User: What is the target, and where does the antibody sit on it?

Model: It is puromycin-sensitive aminopeptidase from Anisakis simplex, possibly just one domain of it. The site spans several strands, their neighbouring loops and a helix near the start of the chain.

User: The target sequence is: MKDVKTLMSSWTKQMGFPLVSVQQTVDGNKRVLKLTQKRFIADGTADENNSVWQVPITASTSADPSVIKHRMLMKEREQEFVIEGVKPDEWLKVMM

The starting antibody Fv is: VH: EVQLVESGGGLVQPGGSLRLSCAASGFTILNAFIHWVRQAPGKGLEWVAYIYPFFGFTSYADSVKGRFTISADTSKNTAYLQMNSLRAEDTAVYYCAREVFTTNPHGGMDYWGQGTLVTVSS VL: DIQMTQSPSSLSASVGDRVTITCRASQSVYSGLAWYQQKPGKAPKLLIYSASTLQSGVPSRFSGSGSGTDFTLTISSLQPEDFATYYCQQNYDDPLTFGQGTKVEIK

In silico complex, binder last:
Amino acid sequence: MKDVKTLMSSWTKQMGFPLVSVQQTVDGNKRVLKLTQKRFIADGTADENNSVWQVPITASTSADPSVIKHRMLMKEREQEFVIEGVKPDEWLKVMM
Amino acid sequence: EVQLVESGGGLVQPGGSLRLSCAASGFTILNAFIHWVRQAPGKGLEWVAYIYPFFGFTSYADSVKGRFTISADTSKNTAYLQMNSLRAEDTAVYYCAREVFTTNPHGGMDYWGQGTLVTVSS
Amino acid sequence: DIQMTQSPSSLSASVGDRVTITCRASQSVYSGLAWYQQKPGKAPKLLIYSASTLQSGVPSRFSGSGSGTDFTLTISSLQPEDFATYYCQQNYDDPLTFGQGTKVEIK
Repeated sequence: MKDVKTLMSSWTKQMGFPLVSVQQTVDGNKRVLKLTQKRFIADGTADENNSVWQVPITASTSADPSVIKHRMLMKEREQEFVIEGVKPDEWLKVMM
Repeated sequence: EVQLVESGGGLVQPGGSLRLSCAASGFTILNAFIHWVRQAPGKGLEWVAYIYPFFGFTSYADSVKGRFTISADTSKNTAYLQMNSLRAEDTAVYYCAREVFTTNPHGGMDYWGQGTLVTVSS
Repeated sequence: DIQMTQSPSSLSASVGDRVTITCRASQSVYSGLAWYQQKPGKAPKLLIYSASTLQSGVPSRFSGSGSGTDFTLTISSLQPEDFATYYCQQNYDDPLTFGQGTKVEIK
């Protein structure tokens, strides 16, 4: 469910904020983004509540840096997105 | 229930200005794309602009660049379209519409207001 | 700018018919394509996004296919409430652009 109300609830009802790791793989004119989230805890202790946020992910490329062409919702602890139309020599800027 | 309500339409002379409002309820506009789409009488749909309020990103159709400005006030959960230097060809019903993030990289405008009429007459 | 061309501009069909509407982009939009339905005096309604993903609450007789430059909206068995104008829209690249529309009328 991509309900914006559910999006806001995950942020307002959970303590802390997500730390999102991005692993990018180039596959021709595609980029495979493997995203993992966990609760940021400065002392490194485990997250006792198994926190998961709904994280809006936006991306732009060197082809048109001012345009946010790619708009995805991360809903899982680990989630993969395939972005099309990004040449191997172009940069991809992921914003969250 | 998601709802968008446009207001501010009316009759204006060429060269004039008008500000449209898009009041949203049932969701926050902060993490949504809010679009303006217009439709001239008897014609098809034309995309006008969007704003993504979280980062303040805006985008405009070539036909309105330099004349129209989209903005948002997240504390009022309302987007605005400031229309300056209006022309007869700007006469249309103006819709605001929501685009939310999905698990697909490209979504769609899933909720629309009922529109507000702007008439630019010489 | 990416031009979107729909075909046909209008068609006449009977209840129960299979209807197909095509949309061609002037350059690849990959899967960044949505379909909308609009009835007179009403706001458009989203049917399909991401080329083939059915919007929640839309009947399964609607389907979308295609990628790149060529896209098809199919209504498998036309119902009385489906007589409307249909628009494709690319949302891969700015400015976002609509096709000119296809009016589906009762035969």

How should I read your answers?

Model: Every structure and binding outcome here is computed, and none is measured. Numbering runs sequentially along each chain, without an antibody scheme. Antibody residues are marked heavy or light, and all others are the target's.

User: The first step is heavy N31->K with light Y92->D. Heavy N31 grazes L7 and P56, while light Y92 lies against K69 and hydrogen-bonds to the E84 and G85 backbone. Is this variant going to bind worse?

Model: Yes, far worse by prediction, with no reliable placement on the target. Aspartate probably cannot span the tyrosine's contacts and brings negative charge near E84, though the lysine may also contribute.

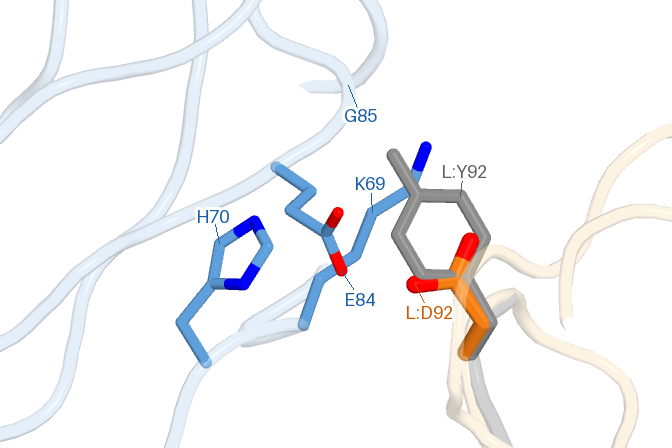
Light Y92->D laid onto the earlier pose near K69, H70, E84 and G85, with the old side chain gray, the new one orange and target residues blue. These views use one predicted model apiece and draw its polar contacts as dashes; the discussion ignores those that don't recur across predictions.

User: Next are heavy F33->D and heavy P105->A. The phenylalanine touches I68 and R71; the proline touches M72 and bonds backbone to backbone with R71. Tighter or looser than the best design so far?

Model: Looser, in the prediction. Heavy D33 forms a salt bridge with R71, but heavy A105 only skims H70 and V82. The antibody shifts, losing contacts with V4, M8 and M95. The new charge pair apparently cannot replace the two rings.

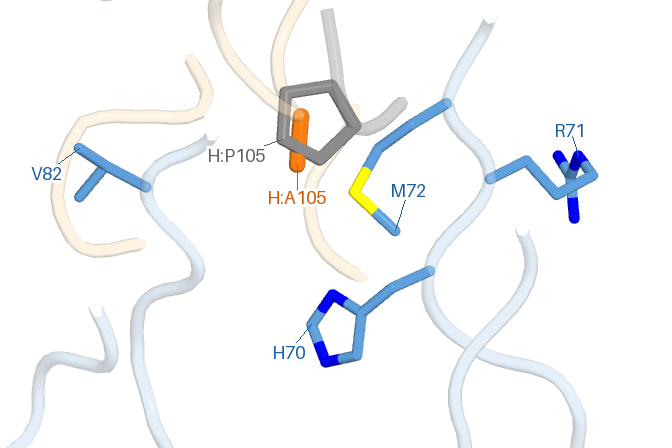
Heavy P105->A with target H70, R71, M72 and V82.

User: Would ordering heavy V100->D with light Y92->M give me a better binder? The valine touches V4, and the tyrosine holds K69, E84 and G85.

Model: No, a much worse one is predicted, and its position is uncertain. A charge beside nonpolar V4 could be costly, as could losing the tyrosine's hydrogen bonds.

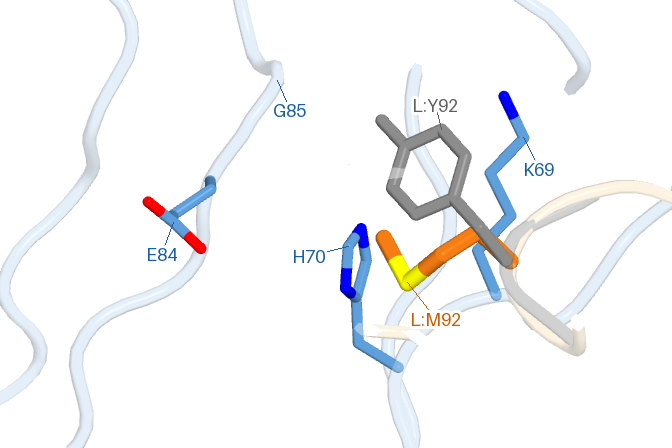
Light Y92->M laid onto the earlier pose, with target K69, H70, E84 and G85.

User: Take heavy V100->I with heavy F101->Y. The valine meets V4, and the phenylalanine nestles among P56, T58, R71, M72 and L73. Will binding be worse?

Model: Yes, it is expected to be far worse, with no dependable complex. These small additions may crowd the loop or bury a hydroxyl without a partner, but there are no trustworthy contacts to check.

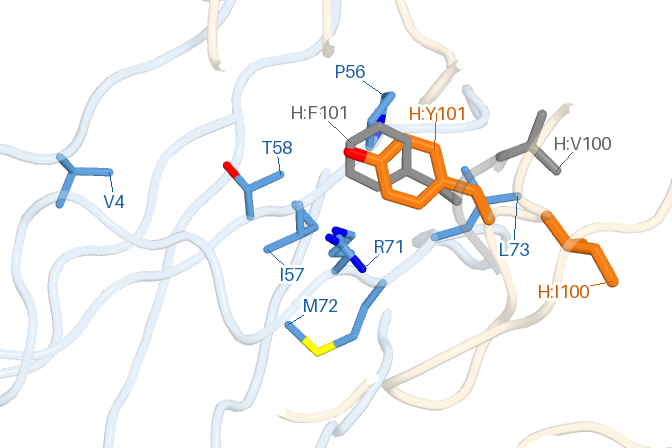
Heavy F101->Y and V100->I with target V4, P56, I57, T58, R71, M72 and L73.

User: What about heavy Y52->W and heavy R98->N, where the tyrosine rests on I68 and the arginine brushes V4? Tighter or looser?

Model: Much looser, as modelled, and the antibody finds no convincing position. Tryptophan may be too bulky there, or the arginine may help shape its loop.

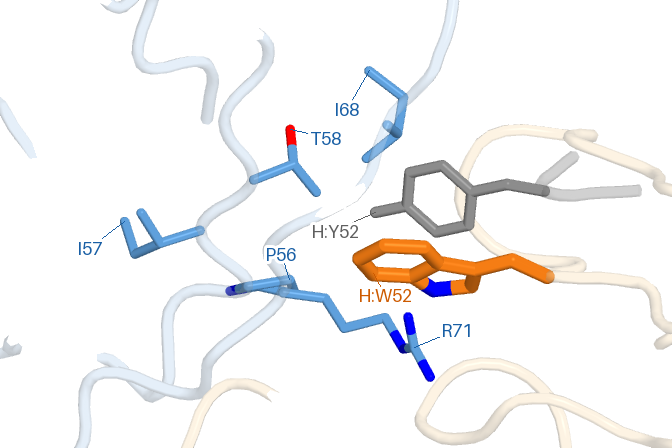
Heavy Y52->W with target P56, I57, T58, I68 and R71.

User: Heavy F57 covers I68 and M95, and light Y92 holds K69, E84 and G85. Would heavy F57->R with light Y92->L be a better order?

Model: No, the prediction is a worse binder. Heavy R57 keeps I68 and bonds to the S66 backbone, and light S31 gains bonds to E84. However, light L92 hardly reaches K69 or E84, and heavy P105 and heavy H106 lose their bonds to the R71 and K69 backbone. Those losses seem to outweigh the gains.

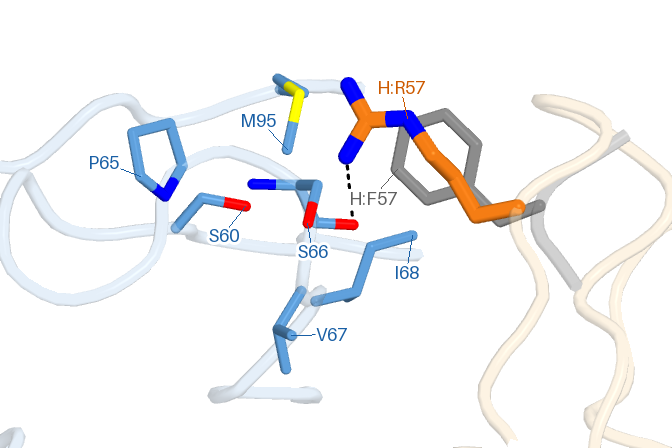
Heavy F57->R with target S60, P65, S66, V67, I68 and M95.

User: Now heavy V100->G and heavy F101->W, replacing the valine at V4 and the ring among P56, T58, R71, M72 and L73. Does this bind worse?

Model: No, it is predicted to bind better, and becomes the best design so far. Heavy W101 meets the same residues, while the glycine has no lasting contact, and heavy F57 and heavy P105 let go of M95 and M72. The larger ring may fill the patch more fully, with glycine giving it room, but their effects cannot be separated.

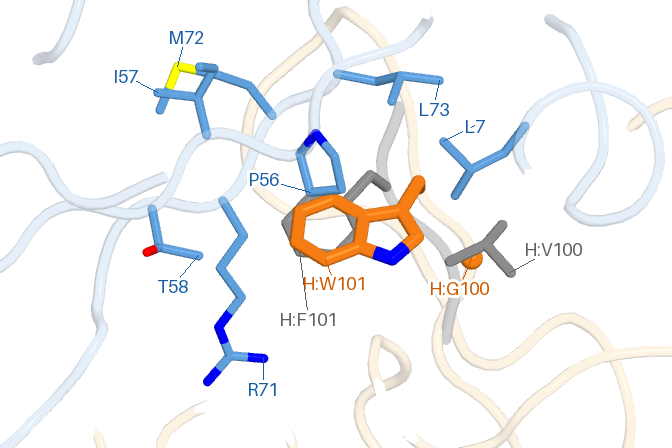
Heavy F101->W and V100->G with target L7, P56, I57, T58, R71, M72 and L73.

User: On that design, consider heavy Y52->W and heavy E99->Y. The tyrosine now skims P56, T58 and I68, and the glutamate forms a salt bridge with R71. Tighter or looser?

Model: Far looser by prediction, without a credible placement. Removing R71's charge partner is a plausible cause, although this tryptophan has now appeared in two poor variants.

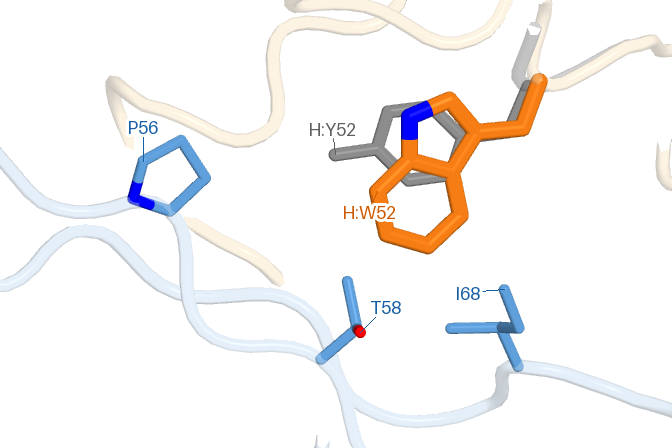
Heavy Y52->W laid onto the earlier pose, with target P56, T58 and I68.

User: Would ordering heavy F27->V, R98->Y and P105->L improve things? The first two touch V4, and the proline lightly meets R71, M72 and V82.

Model: No, the computed binding is far worse. Heavy V27 keeps V4, heavy Y98 only grazes it, and light Y92 loses K69. Heavy L105 reaches M72, F81 and I83, so the contacts explain the size of the drop poorly. Proline's rigidity may matter to the loop.

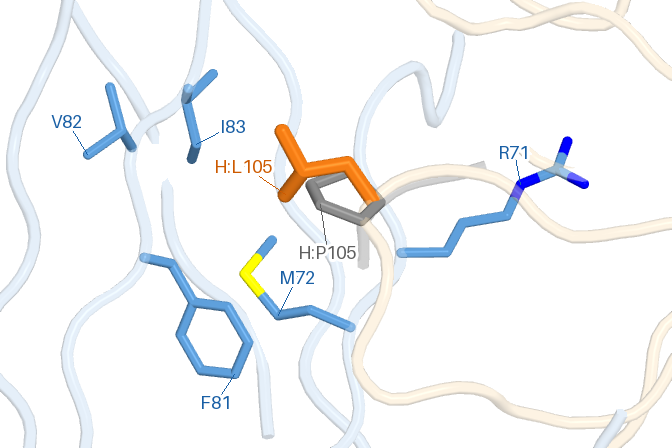
Heavy P105->L with target R71, M72, F81, V82 and I83.

User: Next, heavy N31->S and light Y30->Q. The asparagine has no stable contact now, and the tyrosine lies over E84 and G85. Is binding going to be worse?

Model: Yes, far worse in the model. The serine stays unengaged, light Q30 scarcely reaches E84 and G85, and light Y92 loses its bond to E84. Despite gains at T58, M95 and M1, the result suggests this loop suits a flat ring.

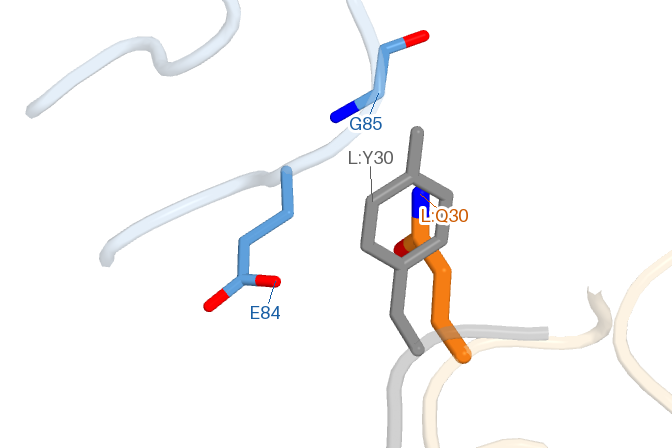
Light Y30->Q with target E84 and G85.

User: Heavy F33 sits against I68 and R71, and heavy F54 brushes M96. Is heavy F33->D with heavy F54->W tighter or looser?

Model: Looser, the prediction says. Heavy W54 still only brushes M96. Heavy D33 pairs with R71, but heavy E99 loses its own salt bridge and heavy W101 loses L73. The aspartate seems to trade one charge pair for another while giving up I68.

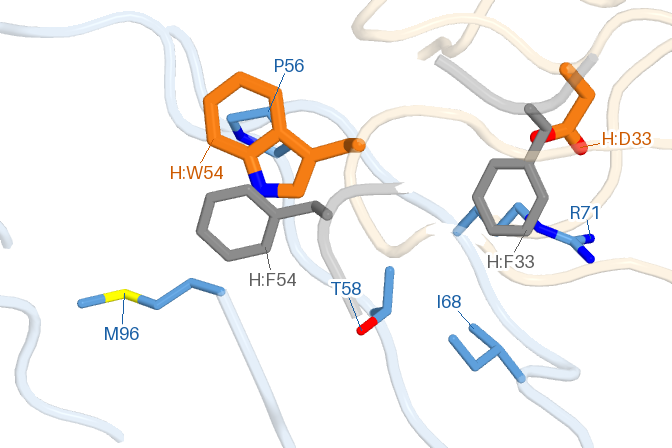
Heavy F33->D and F54->W with target P56, T58, I68, R71 and M96.

User: Would heavy W101->V, light Y30->N and light Y92->F give me a better binder? The tryptophan fills the patch around R71, light Y30 covers E84 and G85, and light Y92 touches K69 and bonds to E84.

Model: No, a far worse one is expected, with no trustworthy arrangement. Two rings and a bonding hydroxyl disappear together, and any of these losses could be responsible.

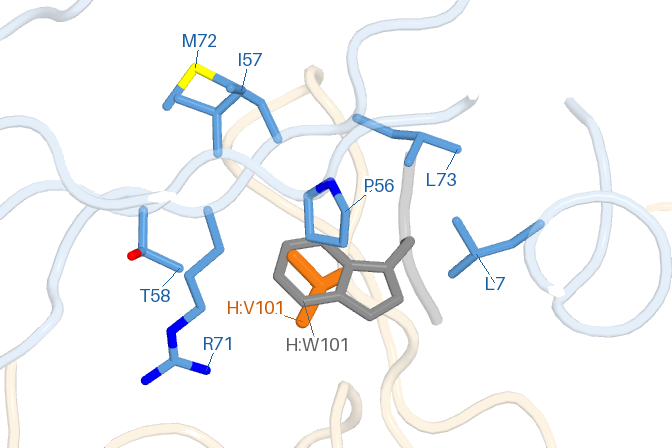
Heavy W101->V laid onto the earlier pose, with target L7, P56, I57, T58, R71, M72 and L73.

User: This step is heavy Y50->T with light D94->T. The tyrosine hydrogen-bonds to R71, and the aspartate leans on V67. Will it bind worse?

Model: No, better by prediction, so both mutations carry forward. Heavy T50 makes no regular contact and light T94 just grazes V67. Yet heavy F55 gains I68, heavy F57 gains V67, heavy H106 bonds to H70, and light D93 no longer sits close to the like-charged D64. Less bulk and negative charge may let the neighbours settle.

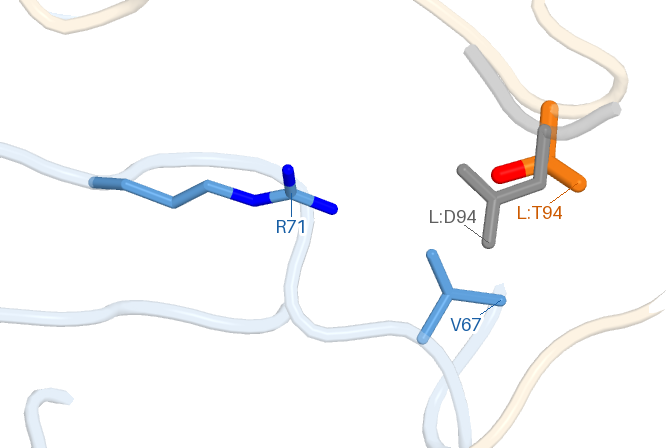
Light D94->T with target V67 and R71.

User: How about heavy W101->F with light Y30->G, changing the rings at the R71 patch and over E84 and G85? Tighter or looser than the best design so far?

Model: Much looser, as computed, and no placement is reliable. Phenylalanine made the same contacts in the starting design, so I suspect the lost tyrosine more, though neither mutation is tested alone.

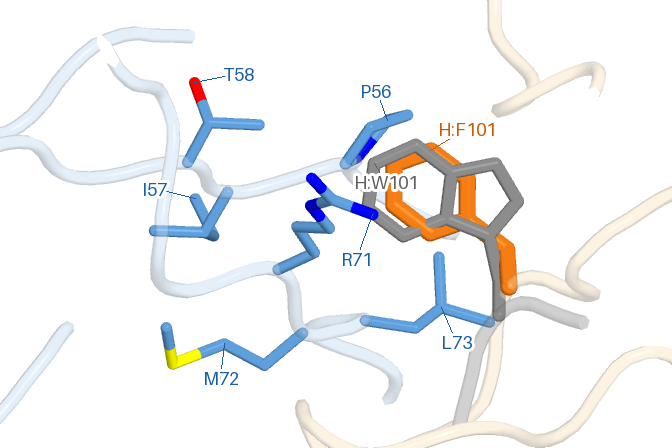
Heavy W101->F laid onto the earlier pose, with target P56, I57, T58, R71, M72 and L73.

User: Would ordering heavy F54->M with light Y30->L help? The phenylalanine is just within reach of M96, and the tyrosine covers E84 and G85.

Model: No, predicted binding is far worse. The methionine has no consistent contact, and the leucine keeps only E84. The antibody shifts and heavy P105 loses its backbone bond to R71. Greasiness alone probably cannot replace the tyrosine.

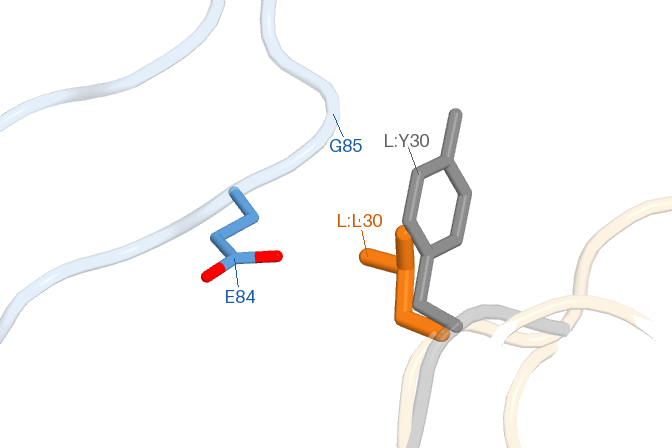
Light Y30->L with target E84 and G85, the old binder laid onto the new pose.

User: Consider heavy F57->I, heavy W101->F and light Y92->L. These currently touch V67 and I68, the R71 patch, and K69, E84 and G85, respectively. Is the variant worse?

Model: Yes, far worse in the prediction. Heavy F101 keeps the tryptophan's partners, but heavy I57 loses V67, light L92 makes only glancing contacts, and heavy H106 loses K69 and H70. Both variants with light L92 loosen that histidine's hold, hinting that the tyrosine supports it.

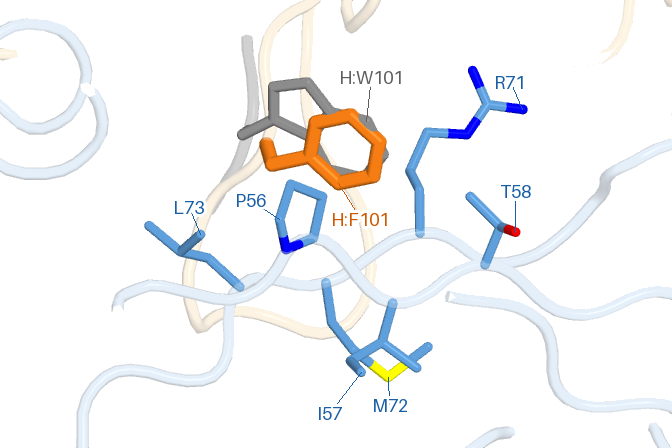
Heavy W101->F with target P56, I57, T58, R71, M72 and L73, the old binder laid onto the new pose.

User: Now heavy L30->R, heavy F55->K and light L96->D. Neither leucine has a steady contact, and the phenylalanine touches I68 and M95. Tighter or looser?

Model: Tighter, as modelled, making this the best design so far. Heavy K55 keeps I68 and bonds to the M96 backbone, while heavy Y52 gains I68 and heavy P105 gains I83. Lysine's nonpolar stem and charged tip plausibly suit this edge. The other two new residues stay out of contact but could act indirectly.

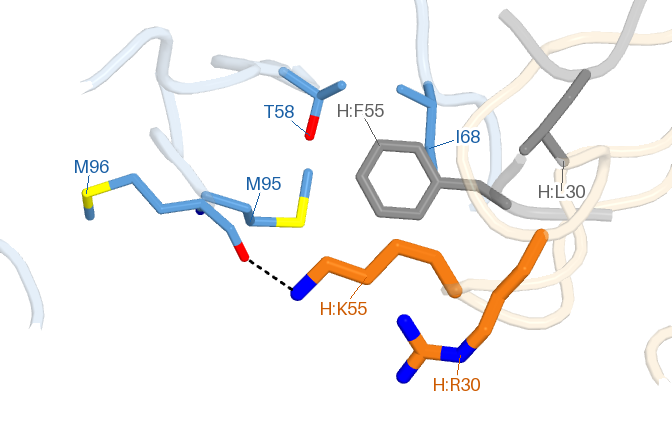
Heavy F55->K and L30->R with target T58, I68, M95 and M96.

User: Would ordering heavy G26->S, heavy H106->M and light S31->N give a better binder? The glycine grazes V4, the histidine touches K69 and bonds to H70, and the serine brushes E84.

Model: No, a far worse one is predicted. Heavy S26 leaves V4, light N31 still brushes E84, and heavy M106 only skims K69, H70 and R71. Light Y92 loses its E84 bond and light D93 its K69 salt bridge. The histidine may organize this polar cluster.

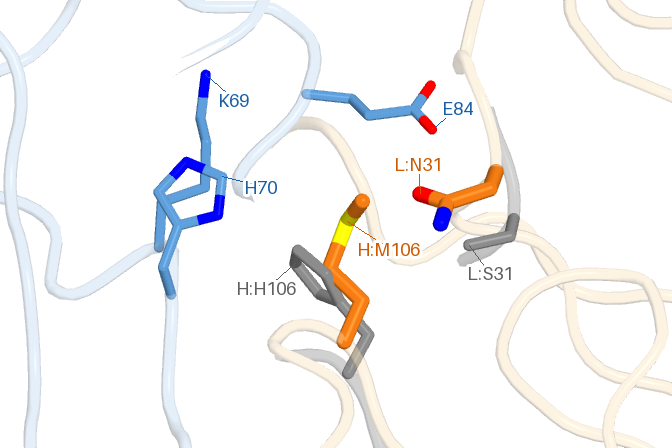
Heavy H106->M and light S31->N with target K69, H70 and E84.

User: Which design is best overall?

Model: The one carrying heavy L30->R, Y50->T, F55->K, V100->G and F101->W, plus light D94->T and L96->D. It is predicted to bind far better than the start, with a confidently modelled interface.

Its sequence is: VH: EVQLVESGGGLVQPGGSLRLSCAASGFTIRNAFIHWVRQAPGKGLEWVATIYPFKGFTSYADSVKGRFTISADTSKNTAYLQMNSLRAEDTAVYYCAREGWTTNPHGGMDYWGQGTLVTVSS VL: DIQMTQSPSSLSASVGDRVTITCRASQSVYSGLAWYQQKPGKAPKLLIYSASTLQSGVPSRFSGSGSGTDFTLTISSLQPEDFATYYCQQNYDTPDTFGQGTKVEIK

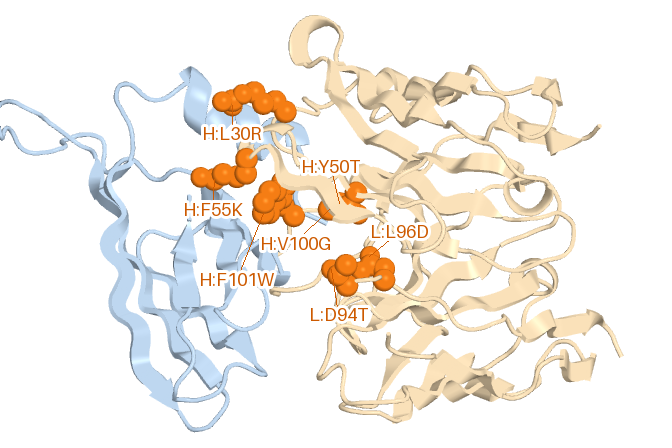
The final complex, with the target pale blue, the binder pale orange and side chains that differ from the start as orange spheres.

User: What does this target want from a binder?

Model: The predictions favor a large aromatic at heavy 101, against P56, T58, R71, M72 and L73, with tryptophan beside glycine at heavy 100 the best pairing seen. They favor a ring at heavy 33 and a glutamate at heavy 99 for R71, while heavy T102 and heavy P105 bond backbone to backbone with L73 and R71. Around V67 and I68, they favor aromatics at heavy 52 and 57, with lysine at heavy 55 reaching M96. For K69, H70, E84 and G85, they favor tyrosines at light 30 and 92, histidine at heavy 106 and aspartate at light 93.

They disfavor replacing either light tyrosine or heavy P105, and placing aspartate at heavy 33 or tryptophan at heavy 52. Because mutations always come in groups here, each single-position preference remains an inference.